# Mutational analysis of an antibody Fv designed against RUM_06200

The target was the UPF0237 protein RUM_06200. Its binding site comprised a face of β-strands, the adjoining loops and the C-terminal tail.

Target sequence: MRAVVTVIGKDNVGILHQVSGICAEYRANVIEVTQSVLQDLFAMIMLVDISAMTTDFAVLSDRMNQLGEELGLSIHTMHEDIFNSMHRI

Starting Fv: VH: QVQLQESGPGLVKPSETLSLTCSVSGGSISDRFLTWIRQPPGKGLEWVGYIFNEDITRYNPSLKSRITISVAPSKNHFSLELTSMTAADTAVYYCARSEPPIFATLHYWGQGTLVTVSS VL: DIVMTQSPVSLPVTPGEPASISCNSSQSLVLFFGYNLLDWYLQKPGQSPKLMIYLGSNRYFGVPDRFSGSGSGTDFTLKISRVEAEDVGVYYCMQSVQAPHTFGPGTRVDIK

Modelled complex:
């Protein structure tokens, strides 16, 4: 079971560290990270294995939202299946 | 149901500033691309700019020094100001909004408001 | 700026026949994880534009399944398997890879 974490906002030093740190706290394994830094806009998509998580998905999602509020970034967490059904390649 | 409605003057004199407001009902404006688009009569669509998360703005370079897009979060509104209007700015102005998480697709559009620049 | 082009400019169609609209970009519209940041809008006569297809191939809520989007990179196609009278209007593609976000010039679909 996997989740997708998305980040959009101003460029922010260390956001990869902070997001992956939250993942580690809940035993969620980061599988893949893609990011692009455009002038005045940072975007990142992170694929995370949540199969071994010690808490509910909602707890991870709420914690990521809280980080976004603290940093002035838009951070969202979705199940991979839901994300892919809405965003087909 | 999310609904967007533009409001503002339909007639603006040359050199004056256009001020339009988009009211959003039935949904949030947080974490969404809040966008202005315009369409001169009989012509195609032109992106004016957006505001994201109250403080990230991107403006069309052809208009950049004349554009200000802002948010009134307590009213669930966002606004466009376009200074130094000329006849070339006569157009139907649309507001639009995206859905999260990260893409700027324009999921909802207002009805549009015609703004005419005339002496 | 990313330049968007569309063909044909005008497409008269007999009801019940298929329609195909092309959209081309001056640069690749593929972004991270392989997503194509290309959307399709329909502007029916006298109405505001409405979202039809997003991210190249995703049909928006309420859009009939006779509409489909395909393509990748710089070349995209919107197809209508059997045109109906309600499908008349101008179809625009739009890229959102970079600002300024840009629309194609539009393709007018009419019943002949």
């Amino acid at each position: 079971m996997r989740a997708v974490v998305t980040v959009i906002g101003k460029d922010n030093v260390g956001i990869l560290h902070q997001v992956s740190g939250i993942c580690a706290e809940y035993r969620a394994n980061v599988i893949e990270v893609t990011q692009s830094v455009l002038q005045d806009l940072f975007a990142m998509i992170m694929l995370v294995d949540i199969s071994a998580m010690t808490t509910d998905f909602a707890v991870l999602s709420d914690r990521m939202n809280q980080l976004g509020e603290e940093l002035g970034l838009s951070i969202h967490t979705m199940h991979e299946d839901i994300f892919n059904s809405m965003h087909r390649i | 149901q999310v609904q967007l409605q533009e409001s503002g003057p339909g007639l603006v004199k040359p050199s004056e500033t256009l001020s339009l407001t988009c009211s959003v009902s039935g949904g949030s404006i947080s974490d969404r691309f809040l966008t202005w688009i315009r369409q001169p009569p009989g012509k195609g669509l032109e992106w004016v700019g957006y505001i994201f998360n109250e403080d990230i703005t991107r403006y069309n370079p052809s208009l950049k020094s004349r554009i200000t897009i802002s948010v009134a979060p307590s009213k669930n509104h966002f606004s466009l100001e376009l200074t130094s209007m000329t006849a070339a700015d006569t157009a139907v102005y649309y507001c639009a909004r995206s859905e999260p998480p990260i893409f700027a697709t324009l999921h909802y559009w207002g009805q549009g408001t015609l703004v005419t620049v005339s002496s | 700026d990313i330049v968007m082009t569309q063909s044909p400019v005008s497409l008269p169609v007999t009801p019940g026949e298929p329609a195909s609209i092309s959209c081309n970009s001056s640069q690749s519209l593929v972004l991270f994880f392989g997503y194509n940041l290309l959307d399709w809008y329909l502007q029916k006569p006298g109405q505001s534009p409405k979202l039809m297809i997003y991210l190249g191939s995703n049909r928006y809520f309420g859009v009939p399944d006779r509409f489909s989007g395909s393509g990748s990179g710089t070349d995209f196609t919107l197809k209508i398997s059997r045109v109906e009278a309600e499908d008349v209007g101008v179809y625009y593609c739009m890229q959102s890879v970079q600002a300024p976000h840009t629309f194609g010039p539009g393709t007018r679909v009419d019943i002949k």

In the starting model, the heavy-chain CDRs lay over target T6, I8 and H76, light-chain CDR-L1 covered target T34 and I45, and CDR-L2 met the tail at H87 and R88. Residues are numbered sequentially along each chain, not by an antibody scheme. All structures, and all effects judged from their interfaces, were computed rather than measured.

## Trial 1

Heavy-chain R58Q was combined with light-chain L31M/S57T. R58 had hydrogen-bonded to the backbone of target Q39, the S57 backbone had bonded to target R88, and L31 had lacked a stable contact. The predicted effect was strongly positive, and the variant became the current lead. Q58 hydrogen-bonded to target Q39, M31 grazed target S36, and T57 only brushed the tail, while heavy-chain D31 gained contact with target S74. No single mutation could be credited.

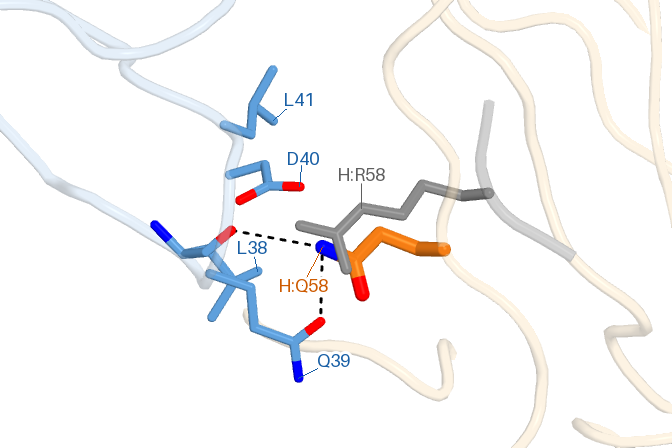
Heavy-chain R58Q near target Q39 and L41, with the old side chain gray, the new one orange and target residues blue. In every panel, a dashed line is a polar contact in that particular model; the text goes by what most predictions agree on, which may be fewer bonds.

## Trial 2

Heavy-chain F52I replaced a CDR-H2 ring that lay against target I8 and S74. The calculation favored the mutation, and it was carried forward. I52 retained only the I8 contact, and packing was lost between heavy-chain F33 and target L41 and between heavy-chain Q58 and target Q39. A branched aliphatic residue may fit I8 better, although the contacts alone did not explain the gain.

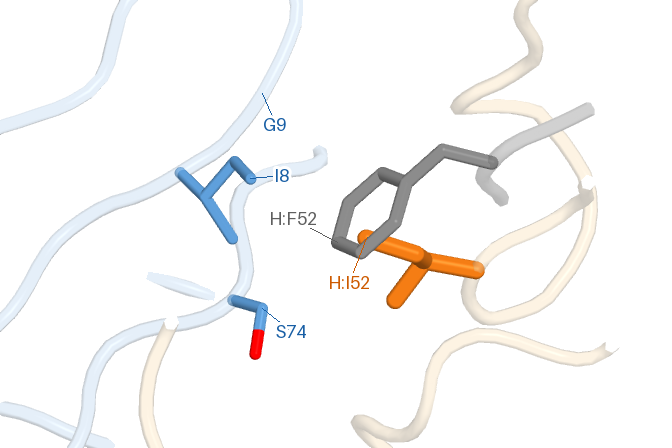
Heavy-chain F52I beside target I8, G9 and S74.

## Trial 3

Heavy-chain P101S altered a CDR-H3 proline nestled among target T6, H76, M78 and F83. It was strongly disfavored. Serine gave up these contacts and merely skimmed target I8 and H87, suggesting that a small polar group could not replace the nonpolar ring or its restraint on the loop.

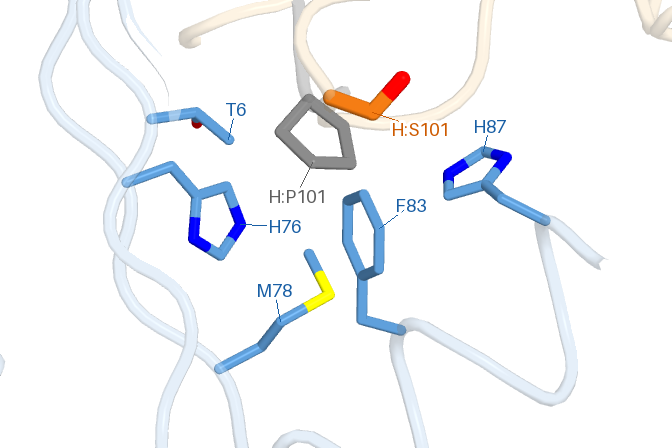
Heavy-chain P101S with target T6, H76, M78 and F83.

## Trial 4

Heavy-chain I102T changed the next CDR-H3 residue, which rested on target T6, A43 and I45. The predicted effect was strongly negative, and the complex could not be modelled reliably. Threonine keeps the β-branch but is shorter and polar, probably a poor match for this largely hydrophobic patch.

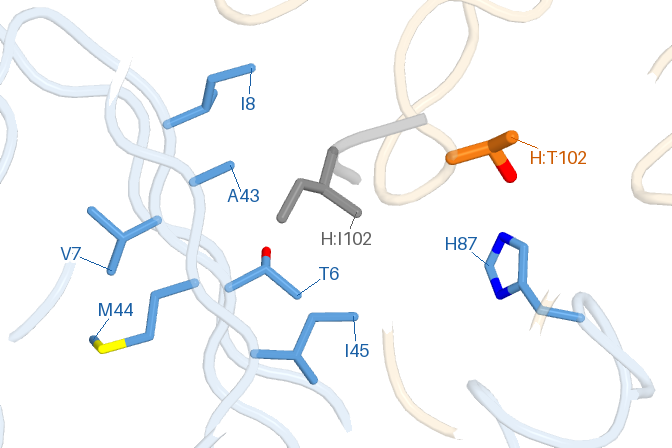
Heavy-chain I102T, superposed on the earlier design's pose, near target T6, A43 and I45.

## Trial 5

Heavy-chain P100L accompanied light-chain F32H/N58Y. P100 had contacted target H76, F32 had covered target T34, A43 and I45, and N58 had bonded to the target R88 backbone. The calculation strongly disfavored the set and gave no dependable binding geometry. A polar histidine over the nonpolar strand residues may have contributed, but its effect was not isolated.

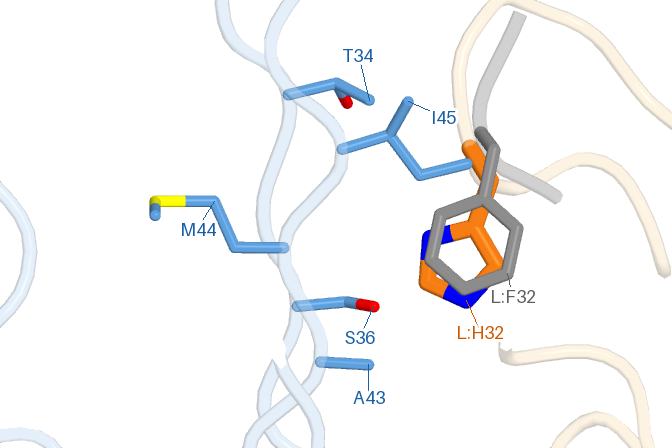
Light-chain F32H with target T34, A43 and I45.

## Trial 6

Heavy-chain P100R replaced only the proline beside target H76. Its predicted effect was large and negative. Arginine reached target M86 and H87 and hydrogen-bonded to the M86 backbone, but heavy-chain P101 and light-chain Y35 both lost target F83. The new contacts apparently came at the expense of more valuable hydrophobic packing.

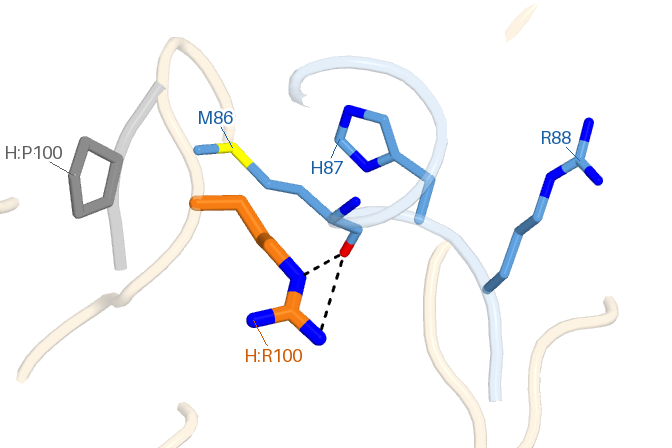
Heavy-chain P100R near target M86, H87 and R88, with the old binder superposed on the new pose.

## Trial 7

Heavy-chain P101F was made with light-chain L55Y/A99G. P101 had sat against target T6, H76, M78 and F83, L55 had met target H87, and the A99 backbone had bonded to target Q39. The combination was strongly disfavored. Y55 added a hydrogen bond to H87 and G99 preserved the backbone bond, but F101 exchanged H76 and M78 for target I45 and H87. Heavy-chain F103 lost H87 and light-chain Y35 lost F83, perhaps through crowding by the larger rings.

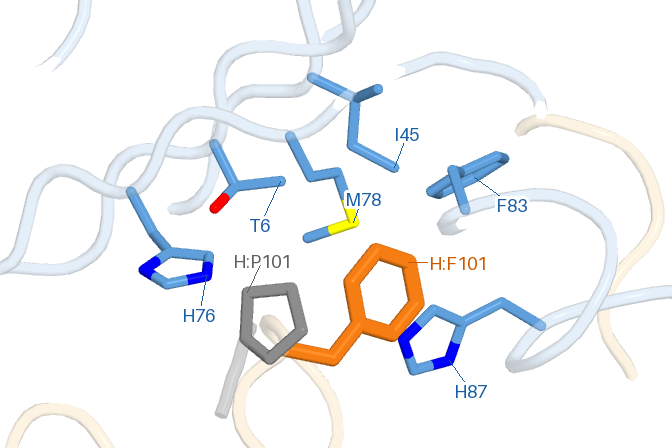
Heavy-chain P101F among target T6, I45, H76, F83 and H87.

## Trial 8

Light-chain N58D placed a charge on the CDR-L2 residue that contacted target R88 and bonded to its backbone. The predicted effect was strongly negative. Aspartate kept both interactions, so the contacts offered no explanation; an acid beside an arginine was evidently no guarantee of improvement.

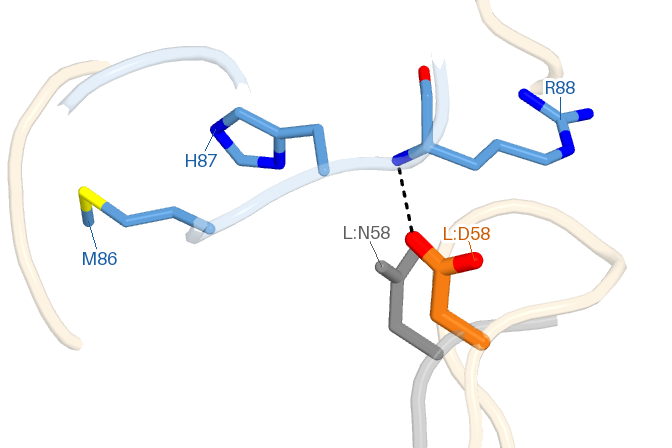
Light-chain N58D beside target M86, H87 and R88.

## Trial 9

Heavy-chain P101A was joined by light-chain T57Y/V97F. Whereas P101 had engaged target T6, H76, M78 and F83, T57 had only brushed the tail and V97 target L38. The calculation weighed heavily against this variant. Both new aromatic residues stayed marginal, and A101 contacted only target H87. Loss of the proline was a plausible cause, given P101S, although the light-chain mutations may also have mattered.

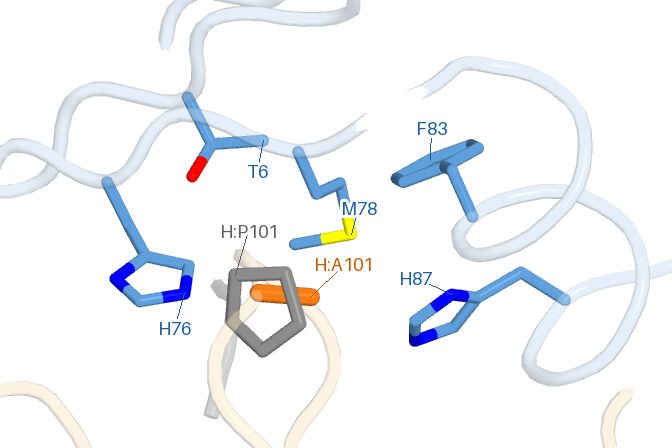
Heavy-chain P101A with target T6, H76, M78, F83 and H87.

## Trial 10

Heavy-chain F103K removed a CDR-H3 ring that leaned on target F83 and H87. It was strongly disfavored, and the binding orientation became uncertain. A flexible, charged lysine probably could not supply the flat surface suited to these aromatic target residues.

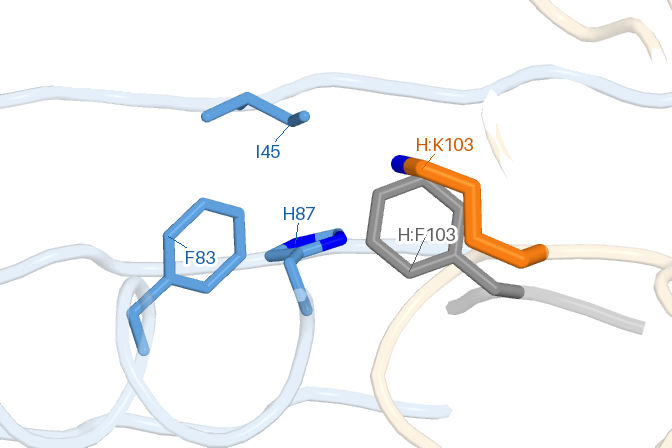
Heavy-chain F103K near target I45, F83 and H87.

## Trial 11

Heavy-chain P101H/I102Y was paired with light-chain F32V. I102 and F32 had shared target A43 and I45, while P101 had occupied the patch around target H76 and M78. The predicted effect was strongly negative, with no trustworthy model of the complex. Enlarging the CDR-H3 residues while shrinking their CDR-L1 partner may have spoiled the fit to the strands.

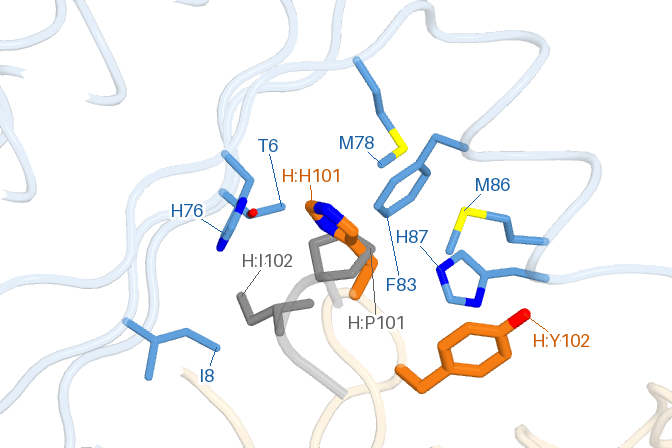
Heavy-chain P101H/I102Y with target T6, I8, H76, M78 and F83.

## Trial 12

Light-chain V97S altered a CDR-L3 residue in only glancing contact with target L38. The calculation strongly disfavored it. Serine grazed L38 much as valine had, leaving the result unexplained by contacts. Valine may instead have supported the antibody's own loop structure.

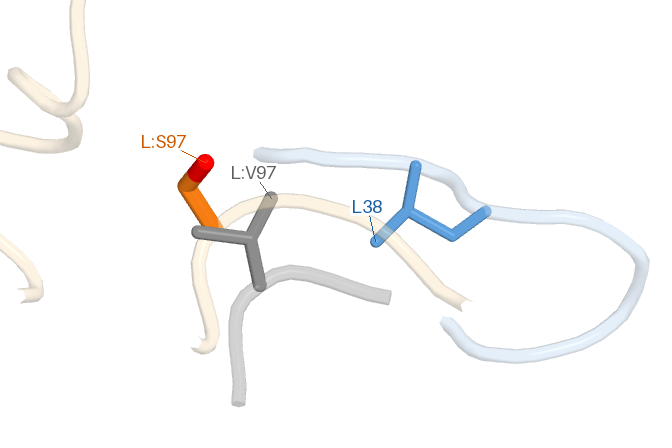
Light-chain V97S beside target L38.

## Trial 13

Light-chain L55S shortened the CDR-L2 side chain lying against target H87. A large negative effect was predicted. Serine scarcely reached the histidine, and although light-chain Y54 gained contact with it, this apparently did not make up for the leucine's lost surface.

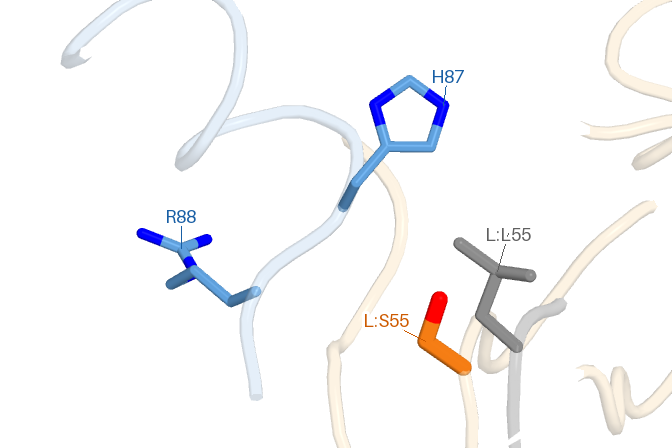
Light-chain L55S with target H87 and R88.

## Trial 14

Heavy-chain D31Y was introduced with light-chain F33H/G34P. D31 had bonded to target S74 and touched H76, F33 had spanned target E32, V33, T34, I45 and L47, and G34 had skimmed target I89. The set was strongly disfavored and could not be placed with confidence. A lost hydrogen bond, a more polar ring or a proline-constrained CDR-L1 could each have been responsible.

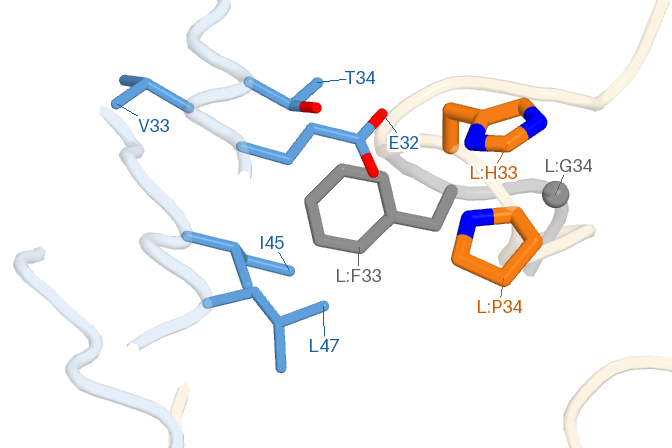
Light-chain F33H/G34P near target E32, V33, T34, I45 and L47.

## Trial 15

Heavy-chain F33R/I102K was combined with light-chain T57H. F33 had touched target I8, I102 had covered target T6, A43 and I45, and T57 had lain at the edge of the tail. The predicted effect was strongly negative, and no reliable arrangement emerged. Burying positive charges against the nonpolar strand face was a likely, though unisolated, cause.

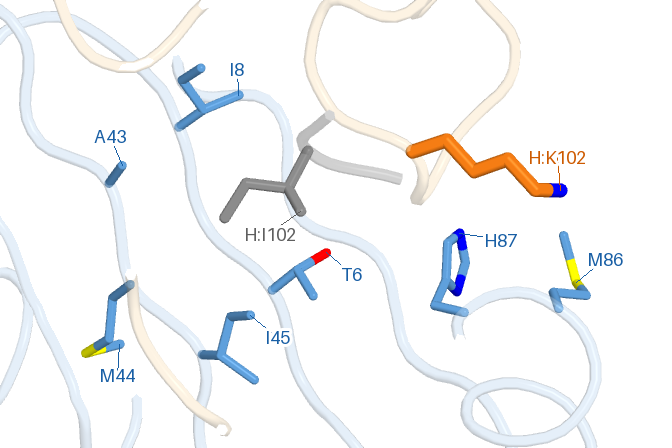
Heavy-chain I102K, superposed on the earlier design's pose, with target T6, I8, A43 and I45.

## Trial 16

Heavy-chain Y50W enlarged a CDR-H2 aromatic residue that only just reached target L41. The predicted effect was positive, and the variant became the current lead. Tryptophan settled against L41, its broader ring probably closing a gap beside this hydrophobic side chain.

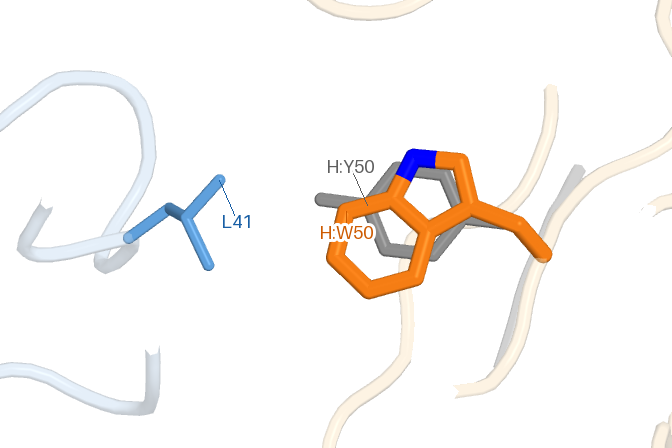
Heavy-chain Y50W beside target L41.

## Trial 17

Heavy-chain I52A/Q58N was tested with light-chain Q98H. In the current lead, these residues contacted target I8, L41 and L38, respectively. The calculation strongly disfavored the combination. None of the replacements held a stable contact, heavy-chain P101 lost target H76, and light-chain Y35 lost its bond to the target H87 backbone. The shorter heavy-chain residues probably fell short of their partners, although Q98H may have shared the cost.

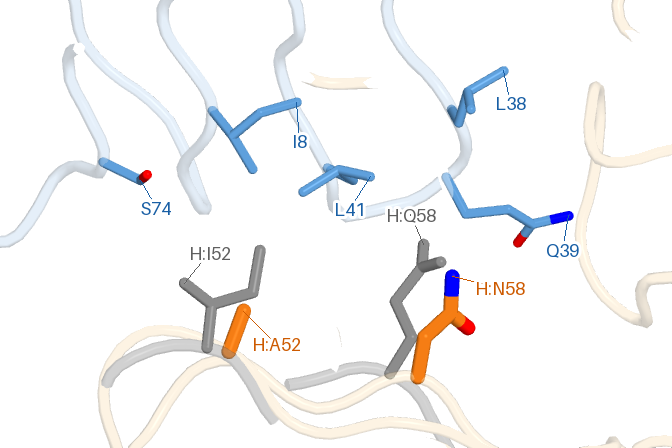
Heavy-chain I52A/Q58N with target I8, L38, Q39 and L41.

## Trial 18

Light-chain L55E substituted an acid for the leucine against target H87. The predicted effect was essentially neutral, and the current lead was retained. Glutamate kept the contact and hydrogen-bonded to H87, while light-chain Y35 lost its bond to that residue's backbone. Together with L55S, this suggested that reach mattered more here than hydrophobicity.

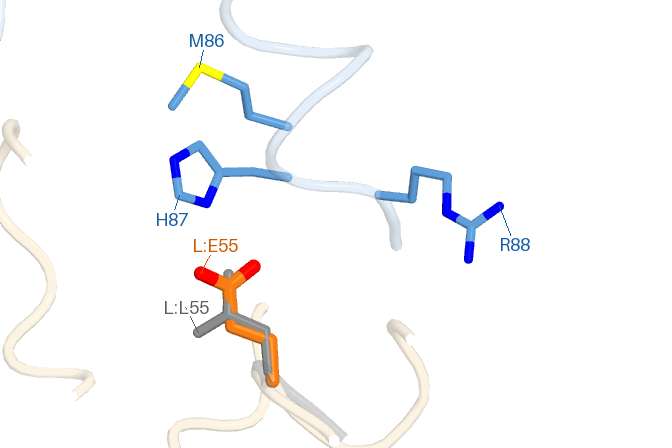
Light-chain L55E near target M86, H87 and R88.

## The final design and the target's preferences

The best design carried heavy-chain Y50W/F52I/R58Q and light-chain L31M/S57T. The calculation strongly favored it over the start, and its interface was predicted with confidence.

Final Fv: VH: QVQLQESGPGLVKPSETLSLTCSVSGGSISDRFLTWIRQPPGKGLEWVGWIINEDITQYNPSLKSRITISVAPSKNHFSLELTSMTAADTAVYYCARSEPPIFATLHYWGQGTLVTVSS VL: DIVMTQSPVSLPVTPGEPASISCNSSQSLVMFFGYNLLDWYLQKPGQSPKLMIYLGTNRYFGVPDRFSGSGSGTDFTLKISRVEAEDVGVYYCMQSVQAPHTFGPGTRVDIK

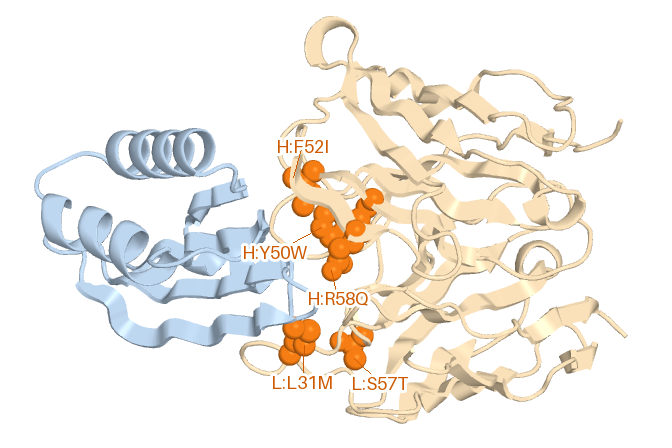
The whole final complex, with the target pale blue, the binder pale orange and side chains that differ from the start as orange spheres.

The predictions favored a nonpolar core over the target's strands and nearby F83. In CDR-H3, this meant prolines at heavy-chain 100 and 101 beside target H76, isoleucine at 102 on target T6, A43 and I45, and phenylalanine at 103 against target F83 and H87. Light-chain F32 and F33 extended this surface, although they were mutated only in combinations.

At the target's tail, the models placed light-chain Y35, Y54 and N58 in hydrogen bonds to the backbone of H87, M86 and R88, respectively. They preferred the neutral amide to an acid at light-chain 58, and leucine or glutamate, long enough to reach H87, at light-chain 55. The gains traceable to single mutations lay in CDR-H2: a branched aliphatic residue at heavy-chain 52 against target I8, and a large aromatic one at heavy-chain 50 against target L41.

The predictions argued against polar or charged substitutions in the CDR-H3 core, against trading its packing for extra hydrogen bonds, and against assuming that a residue with little target contact, such as light-chain V97, was free to change.